# Substitutions in a minibinder against a MarR family regulator

The target is a MarR family winged helix-turn-helix transcriptional regulator from an unclassified Spiroplasma.

Target sequence: MTMINHLDLLYKISQLKEKLYIDLLRKLEIKNLMPVHINILLVIDKIKDKPIIVNVAKELCKSKADTSAVISTLVKKGYITCKVLANDRRSKLLTLTPKAQEIIKKAALIKEQIDSILLNKLNSIEKDMLHSYLLTAGNNLEVALKSDSSLV

Starting binder sequence: MEELEELERELEELDDDLYEAAERINELTIKILELILEGDPEAMRTLYQADKAAQRAIMYGFKFVDDALEIVRKRKQ

In silico complex, binder last:
């Protein structure tokens, strides 16, 4: 009967993935972090040159204020330390603590398990096609955002 | 002294409650999504916006607890 709008389907899949992520975090006895906290740790780990709040927010496509609030929590919980940059005293360099590195290792296991569940009942050809289609869709959105085109 | 320790405990309990609230919101969002997926675009937009607002509120709730705990813990010293 109904074809679900692709954006609504992506949103539903995202919410289901979120629930599974939380459930797996709790099974690993990580009770005082949400996926948003872990995503920020992963982004800081990924940024090679200058992990400051504005660059973290840019990578996440989120506001600096919202990103700062989550980072503040992570600093107070002992996952992140800050150092003021000598040549830019408004910027603070974010460094992961050993406590955060342990969380990142557990997050890698969770992501691998979720990926396996997500791709269940797909053969290798179907997995490759899904990967290609998702890359194409993501690239289309990136192009649209950069073109600043007249979107209807 | 005992009053400060109780306030610290109450703040730690609120922190736990915020994590539970975030989990419950996610669960209810999924149930509501299943109810409305068959072509109610206005309900979808409303749910999406409500979910994002609730997630934001929870994040700032965590910040409140952290800031309040810092104040209380300094006064215990």
């Amino acid at each position: 009967m109904t074809m679900i709008n692709h954006l609504d389907l992506l949103y539903k899949i995202s919410q289901l993935k979120e629930k599974l992520y939380i459930d797996l975090l709790r099974k690993l006895e990580i009770k005082n972090l949400m996926p948003v906290h872990i995503n920020i740790l992963l982004v800081i780990d990924k940024i090679k040159d200058k992990p400051i709040i504005v660059n973290v927010a840019k990578e996440l496509c989120k506001s600096k204020a919202d990103t700062s609030a989550v980072i503040s929590t992570l600093v107070k919980k002992g996952y992140i330390t800050c150092k003021v940059l000598a040549n830019d005293r408004r910027s603070k360099l974010l460094t992961l603590t050993p406590k955060a590195q342990e969380i990142i290792k557990k997050a890698a296991l969770i992501k691998e398990q979720i990926d396996s569940i997500l791709l269940n009942k797909l053969n290798s050809i179907e997995k490759d096609m899904l990967h290609s289609y998702l890359l194409t869709a993501g690239n289309n959105l990136e192009v649209a955002l950069k073109s600043d085109s007249s979107l209807v | 002294m005992e009053e400060l320790e109780e306030l610290e405990r109450e703040l730690e309990e609120l922190d736990d409650d915020l994590y539970e609230a975030a989990e419950r919101i996610n669960e209810l969002t999924i149930k509501i999504l299943e109810l409305i997926l068959e072509g109610d675009p206005e309900a979808m937009r409303t749910l999406y916006q409500a979910d994002k607002a609730a997630q934001r509120a929870i994040m700032y709730g965590f910040k409140f607890v952290d800031d309040a705990l810092e104040i209380v813990r300094k006064r215990k010293q």

Every structure and binding outcome here is computed rather than measured.

## 1. Asp15Tyr

Asp15, in the binder's first helix, forms a salt bridge with the target's Lys77. After Asp15Tyr, how well does this design bind?

Far less well, the prediction says. The variant cannot be placed reliably on the target, so we can only suspect that the lost charge pair matters. The starting design remains the running best.

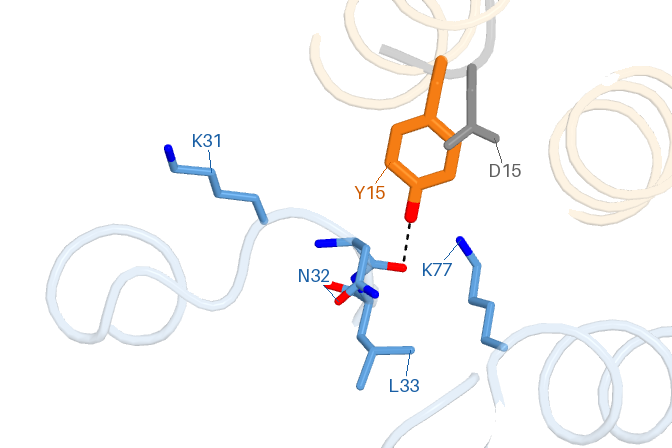
Asp15Tyr near target Asn32 and Lys77, with the old side chain in gray, the new one in orange and target residues in blue. Only one of the repeated predictions is pictured each time, with dashes for its possible hydrogen bonds; the text counts only contacts that most of the models share.

## 2. Leu37Arg

Leu37, in the binder's loop, rests against the target's Lys12. Which word fits binding after Leu37Arg: stronger or weaker?

Weaker, as modelled. The arginine finds no lasting partner, plausibly because a positive charge is unwelcome beside that lysine. We keep leucine.

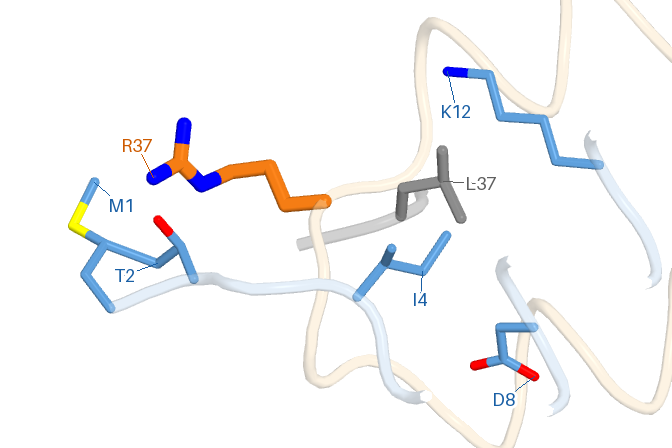
Leu37Arg with target Ile4, Asp8 and Lys12.

## 3. Leu33Ile

Leu33, in the binder's first helix, lies against the target's Tyr11, Lys12 and Gln15. What verdict describes the predicted effect of Leu33Ile on binding?

Improvement. Isoleucine touches the same residues, while binder Leu37 gains contact with target Asp8, and binder Glu38 with target Ile4. Branching closer to the backbone may let the nearby loop settle onto the target. This design becomes the running best.

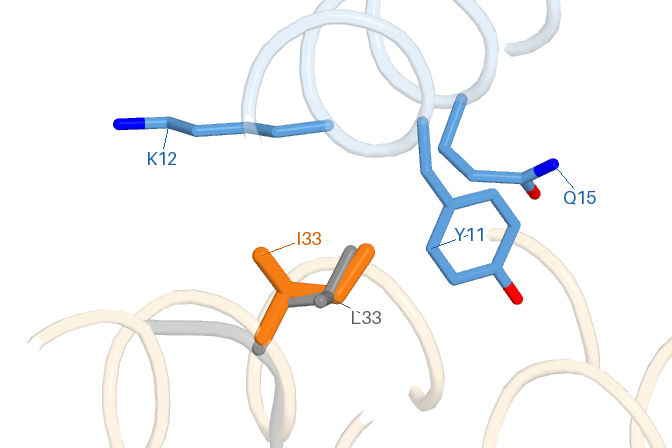
Leu33Ile with target Tyr11, Lys12 and Gln15.

## 4. Met44Tyr

Met44, in the binder's second helix, touches the target's Asp8. Could Met44Tyr give a tighter hold?

No, a looser one is predicted. Tyrosine reaches target Ile4 as well as Asp8, but binder Leu37 and Glu38 lose their contacts with that patch. The bulky ring may crowd out the loop, and methionine stays.

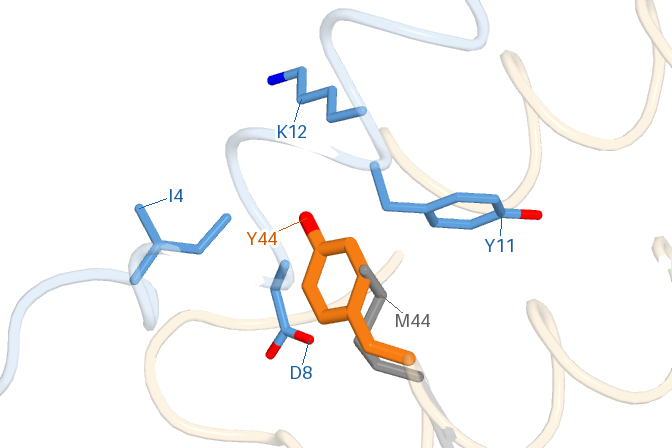
Met44Tyr near target Ile4 and Asp8.

## 5. Phe62Asp

Phe62, in the binder's second helix, sits against the target's Met34 and His37. How well does the design bind after Phe62Asp?

It is predicted to bind far less well, so we keep phenylalanine. Aspartate gives up that packing for a salt bridge with target Lys77. A short, charged side chain seems a poor match for this partly nonpolar patch, even with a partner available.

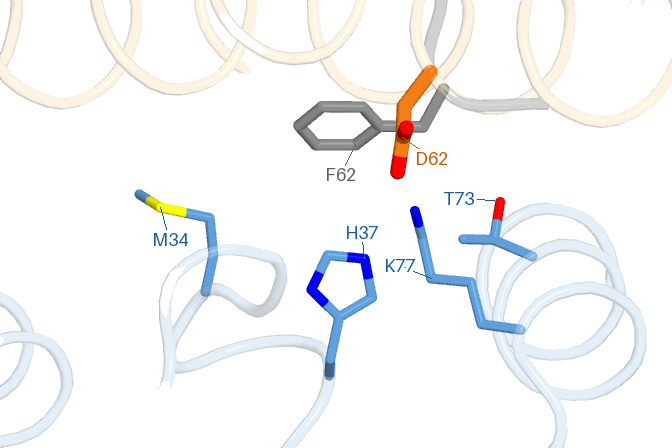
Phe62Asp with target Met34, His37 and Lys77.

## 6. Asp66Met

The binder's Asp66, in the second helix, hydrogen-bonds to target Thr73 and lies against both it and Lys76. Should we expect stronger or weaker binding from Asp66Met?

Stronger, by the prediction. Methionine loses the hydrogen bond but spans target Thr73, Lys76 and Lys77. Binder Tyr19 also gains contact with target His37 and a hydrogen bond to Lys77. Lysines have long hydrocarbon stems, which probably suit a flexible nonpolar neighbor. Asp66Met joins Leu33Ile in the running best.

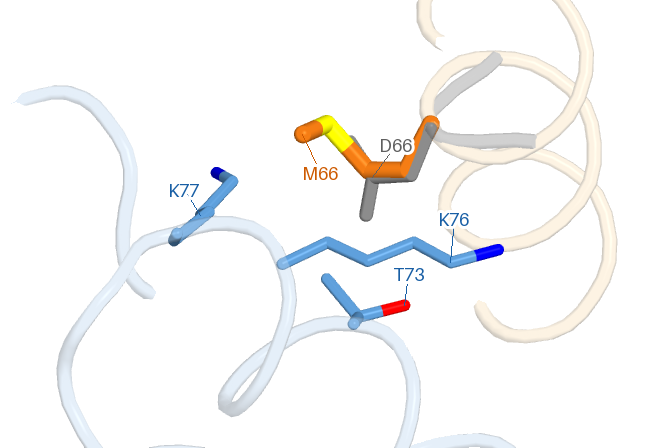
Asp66Met with target Thr73, Lys76 and Lys77.

## 7. Asp15Tyr on a different background

In the running best, binder Asp15 only grazes the target's Lys77. What is Asp15Tyr predicted to bring this time?

Decline, and a steep one. Again no dependable placement emerges, so aspartate stays. Such a faint contact hardly explains the result, and the trouble may lie in accommodating tyrosine's ring.

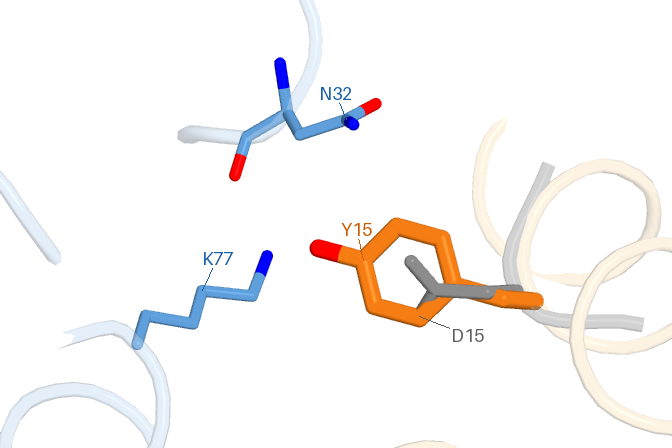
Asp15Tyr overlaid on the earlier design's pose, near target Asn32 and Lys77.

## 8. Ile30Val

Ile30, in the binder's first helix, nestles against the target's Gln15, Leu16 and Lys19. Could Ile30Val tighten the grip?

No, the modelled grip loosens. Valine touches the same residues, but binder Glu27 loses its packing and salt bridge with target Lys19. Isoleucine's extra carbon may help position that lysine, and we keep it.

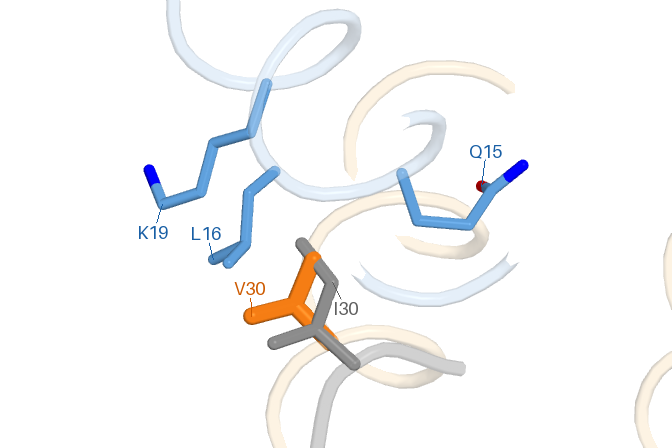
Ile30Val with target Gln15, Leu16 and Lys19.

## 9. Phe62Met

Binder Phe62 still rests on the target's Met34 and His37. After Phe62Met, how well does the design bind?

Better than before, according to the prediction. Methionine only brushes target Met34, His37 and Thr73. Elsewhere, binder Asp15 and Asp16 gain hydrogen bonds to target Asn32, and binder Glu70 settles against target Lys76, although binder Tyr19 loses its hydrogen bond to target Lys77.

Perhaps a flexible side chain lets the helices seat better while preserving the nonpolar character that aspartate lacks. Phe62Met enters the running best.

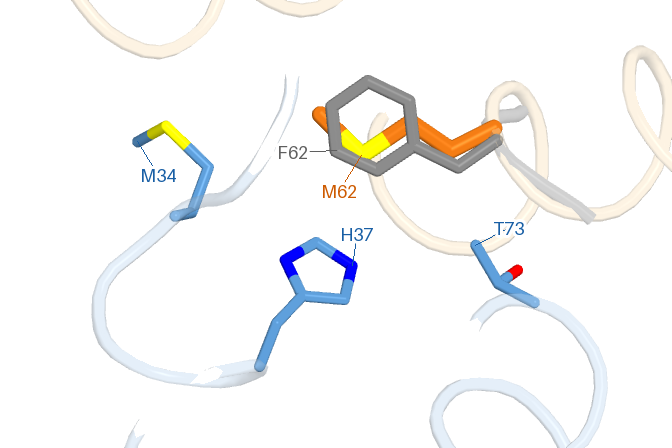
Phe62Met with target Met34, His37 and Thr73.

## 10. Met66Glu

Binder Met66 lies across the target's Thr73, Lys76 and Lys77. Is binding stronger or weaker with Met66Glu?

The computed answer is weaker. Glutamate keeps those neighbors and adds a salt bridge to Lys77, yet binder Asp16 loses its hydrogen bond to target Asn32, and binder Glu34 its salt bridge to target Lys12. Methionine, which stays, has now outperformed both acidic residues, suggesting that stripping water from a charge here costs more than pairing repays.

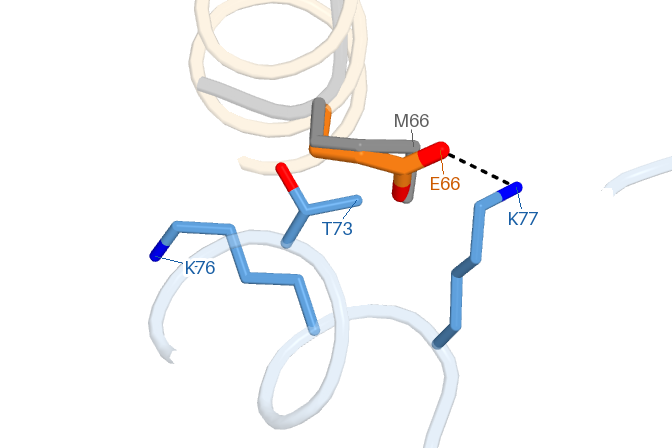
Met66Glu with target Thr73, Lys76 and Lys77.

## 11. Thr29Ala

Thr29, in the binder's first helix, touches the target's Gln15. What verdict sums up the predicted change in binding with Thr29Ala?

None, or nearly so. Alanine just skims target Tyr11, while binder Leu47 and Asp51 gain packing against that ring, perhaps offsetting the lost contact. The running best keeps threonine.

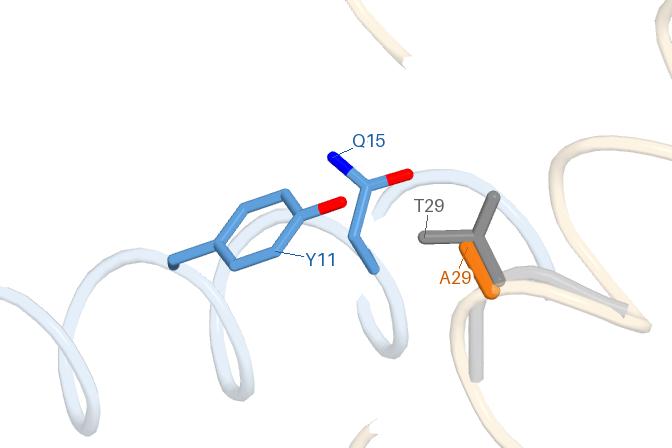
Thr29Ala with target Tyr11 and Gln15.

## 12. Lys63Asn

Lys63, in the binder's second helix, leans on the target's Ala69. Might Lys63Asn give a firmer hold?

No, the hold is predicted to slacken. Asparagine trades the packing for a hydrogen bond to Ala69's backbone, and binder Glu70 stops packing against target Lys76. Lysine's long stem seems worth more than the new bond, so lysine stays.

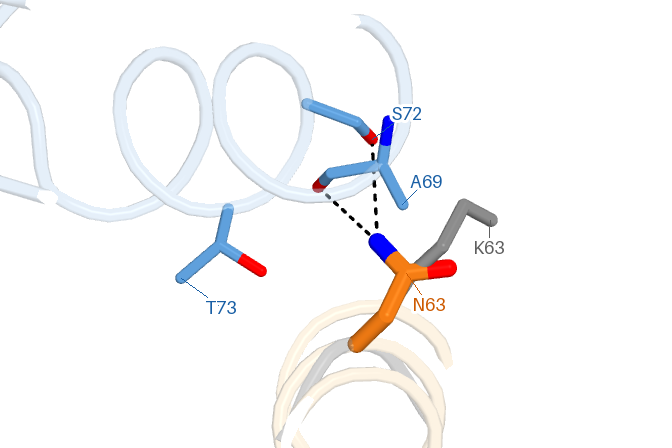
Lys63Asn with target Ala69, Ser72 and Thr73.

## 13. Tyr19Phe

Tyr19, in the binder's first helix, contacts the target's Asn32, Leu33, Met34 and His37 and hydrogen-bonds to the Asn32 backbone. How well does the Tyr19Phe design bind?

Less well, as computed. Phenylalanine retains only the Leu33 and Met34 contacts. Binder Asp15 also loses its bond to target Asn32, and binder Glu23 its contact with target Met34. Tyrosine's hydroxyl probably fastens the ring to this target loop, and we retain it.

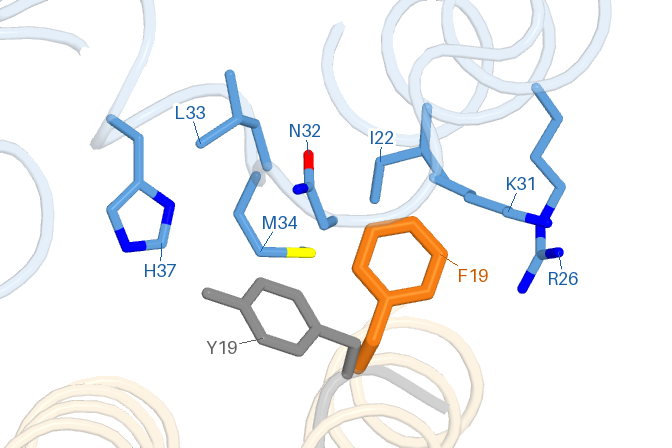
Tyr19Phe near target Asn32, Leu33, Met34 and His37.

## 14. Glu70Asp

Glu70, in the binder's second helix, lies against the target's Lys76 and forms a salt bridge with it. Stronger or weaker with Glu70Asp?

Neither: predicted binding is about equal. The shorter aspartate still touches Lys76 without the salt bridge, and binder Glu34 loses its bridge to target Lys12. Those charge pairs appear to contribute little. The running best is unchanged.

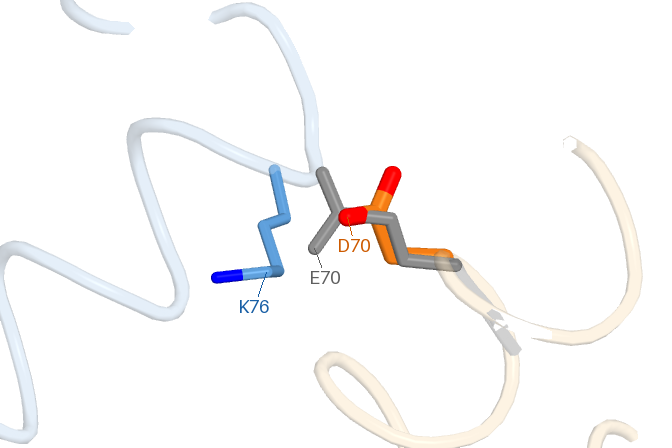
Glu70Asp with target Lys76.

## 15. Ile33Ala

Binder Ile33 fits against the target's Tyr11, Lys12 and Gln15. Which verdict captures the predicted consequence of Ile33Ala?

Decline, by a wide margin. Alanine makes no lasting target contact. Farther away, binder Tyr19 loses its bond to the target's Asn32 backbone and its contacts with Met34 and His37, while binder Gln55, Ile58 and Met62 gain packing against target Met34. Removing this bulk may shift the whole binder, and isoleucine stays.

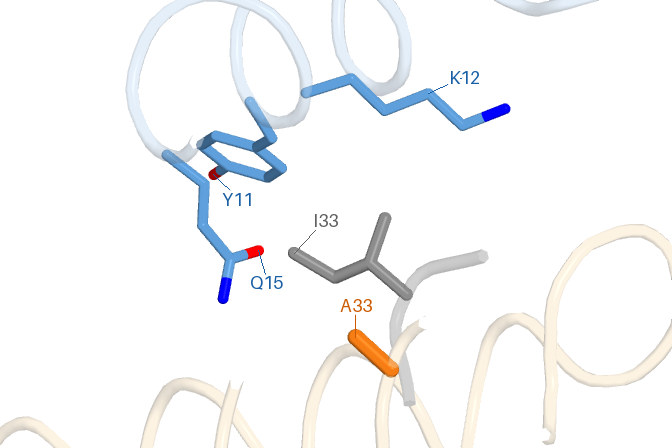
Ile33Ala with target Tyr11, Lys12 and Gln15.

## 16. Glu23Tyr

Glu23, in the binder's first helix, touches the target's Ile22 and Met34 and forms a salt bridge with its Arg26. Could Glu23Tyr tighten the hold?

No, the modelled hold is looser. Tyrosine hydrogen-bonds to target Lys19 and Asp23 and lies against Ile22 and Arg26, while binder Glu20 takes over the salt bridge. However, binder Tyr19 loses the same contacts as with Ile33Ala, which probably outweighs these gains. We keep glutamate.

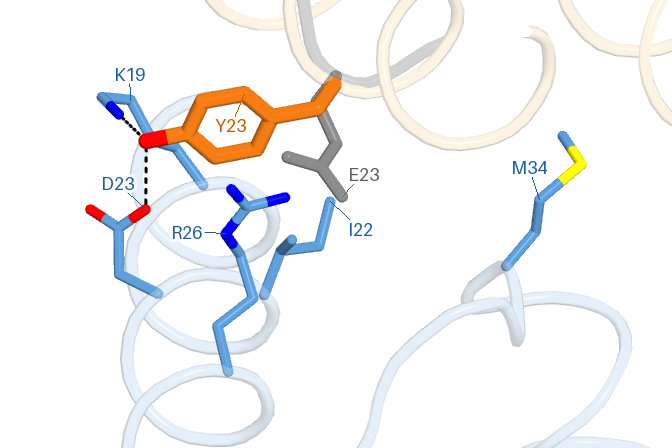
Glu23Tyr with target Lys19, Ile22, Asp23 and Arg26.

## 17. Tyr48Leu

Tyr48, in the binder's second helix, rests against the target's Tyr11. After Tyr48Leu, how well does the design bind?

Far less well, the prediction says, so tyrosine stays. Leucine still touches Tyr11, and the local contacts alone do not explain the drop. Binder Tyr19 again loses its links to target Asn32's backbone, Met34 and His37, suggesting that the aromatic ring at position 48 helps orient the whole binder.

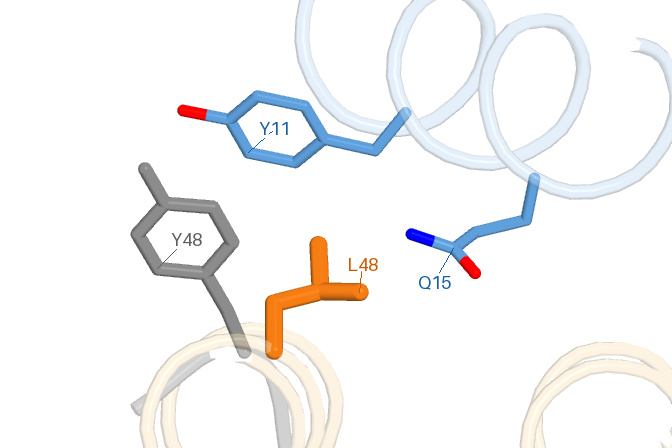
Tyr48Leu with target Tyr11 and Gln15.

## What does this target want from a binder?

The overall best is design 9, which carries Leu33Ile, Phe62Met and Asp66Met. It is predicted to bind far better than the starting design, with a confidently modelled interface.

Final binder sequence: MEELEELERELEELDDDLYEAAERINELTIKIIELILEGDPEAMRTLYQADKAAQRAIMYGMKFVMDALEIVRKRKQ

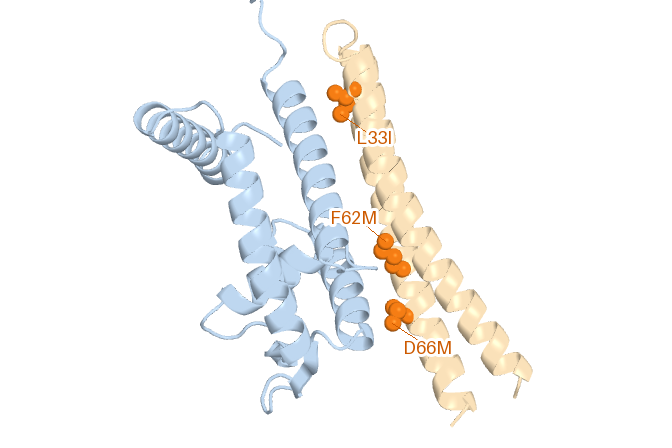
The whole final complex, with the target in pale blue, the binder in pale orange and the side chains that differ from the start as orange spheres.

Around the target's Tyr11 to Lys19, the predictions favor substantial side chains on the binder: isoleucine at 30 and 33, and tyrosine at 48. Near the target's Asn32 to Met34 loop, they favor binder Tyr19 with its hydroxyl, flanked by acidic Asp15 and Glu23. Along the binder's second helix, they prefer flexible, nonpolar methionines at 44, 62 and 66, and a long lysine at 63. Binder positions 29 and 70 appear to tolerate the smaller residues tried.

The predictions argue against acidic residues at binder positions 62 and 66, arginine in place of Leu37, tyrosine at 15, 23 or 44, and smaller side chains at 30, 33 or 48. Above all, they favor preserving nonpolar packing and the seating of binder Tyr19 over adding a salt bridge or hydrogen bond at their expense.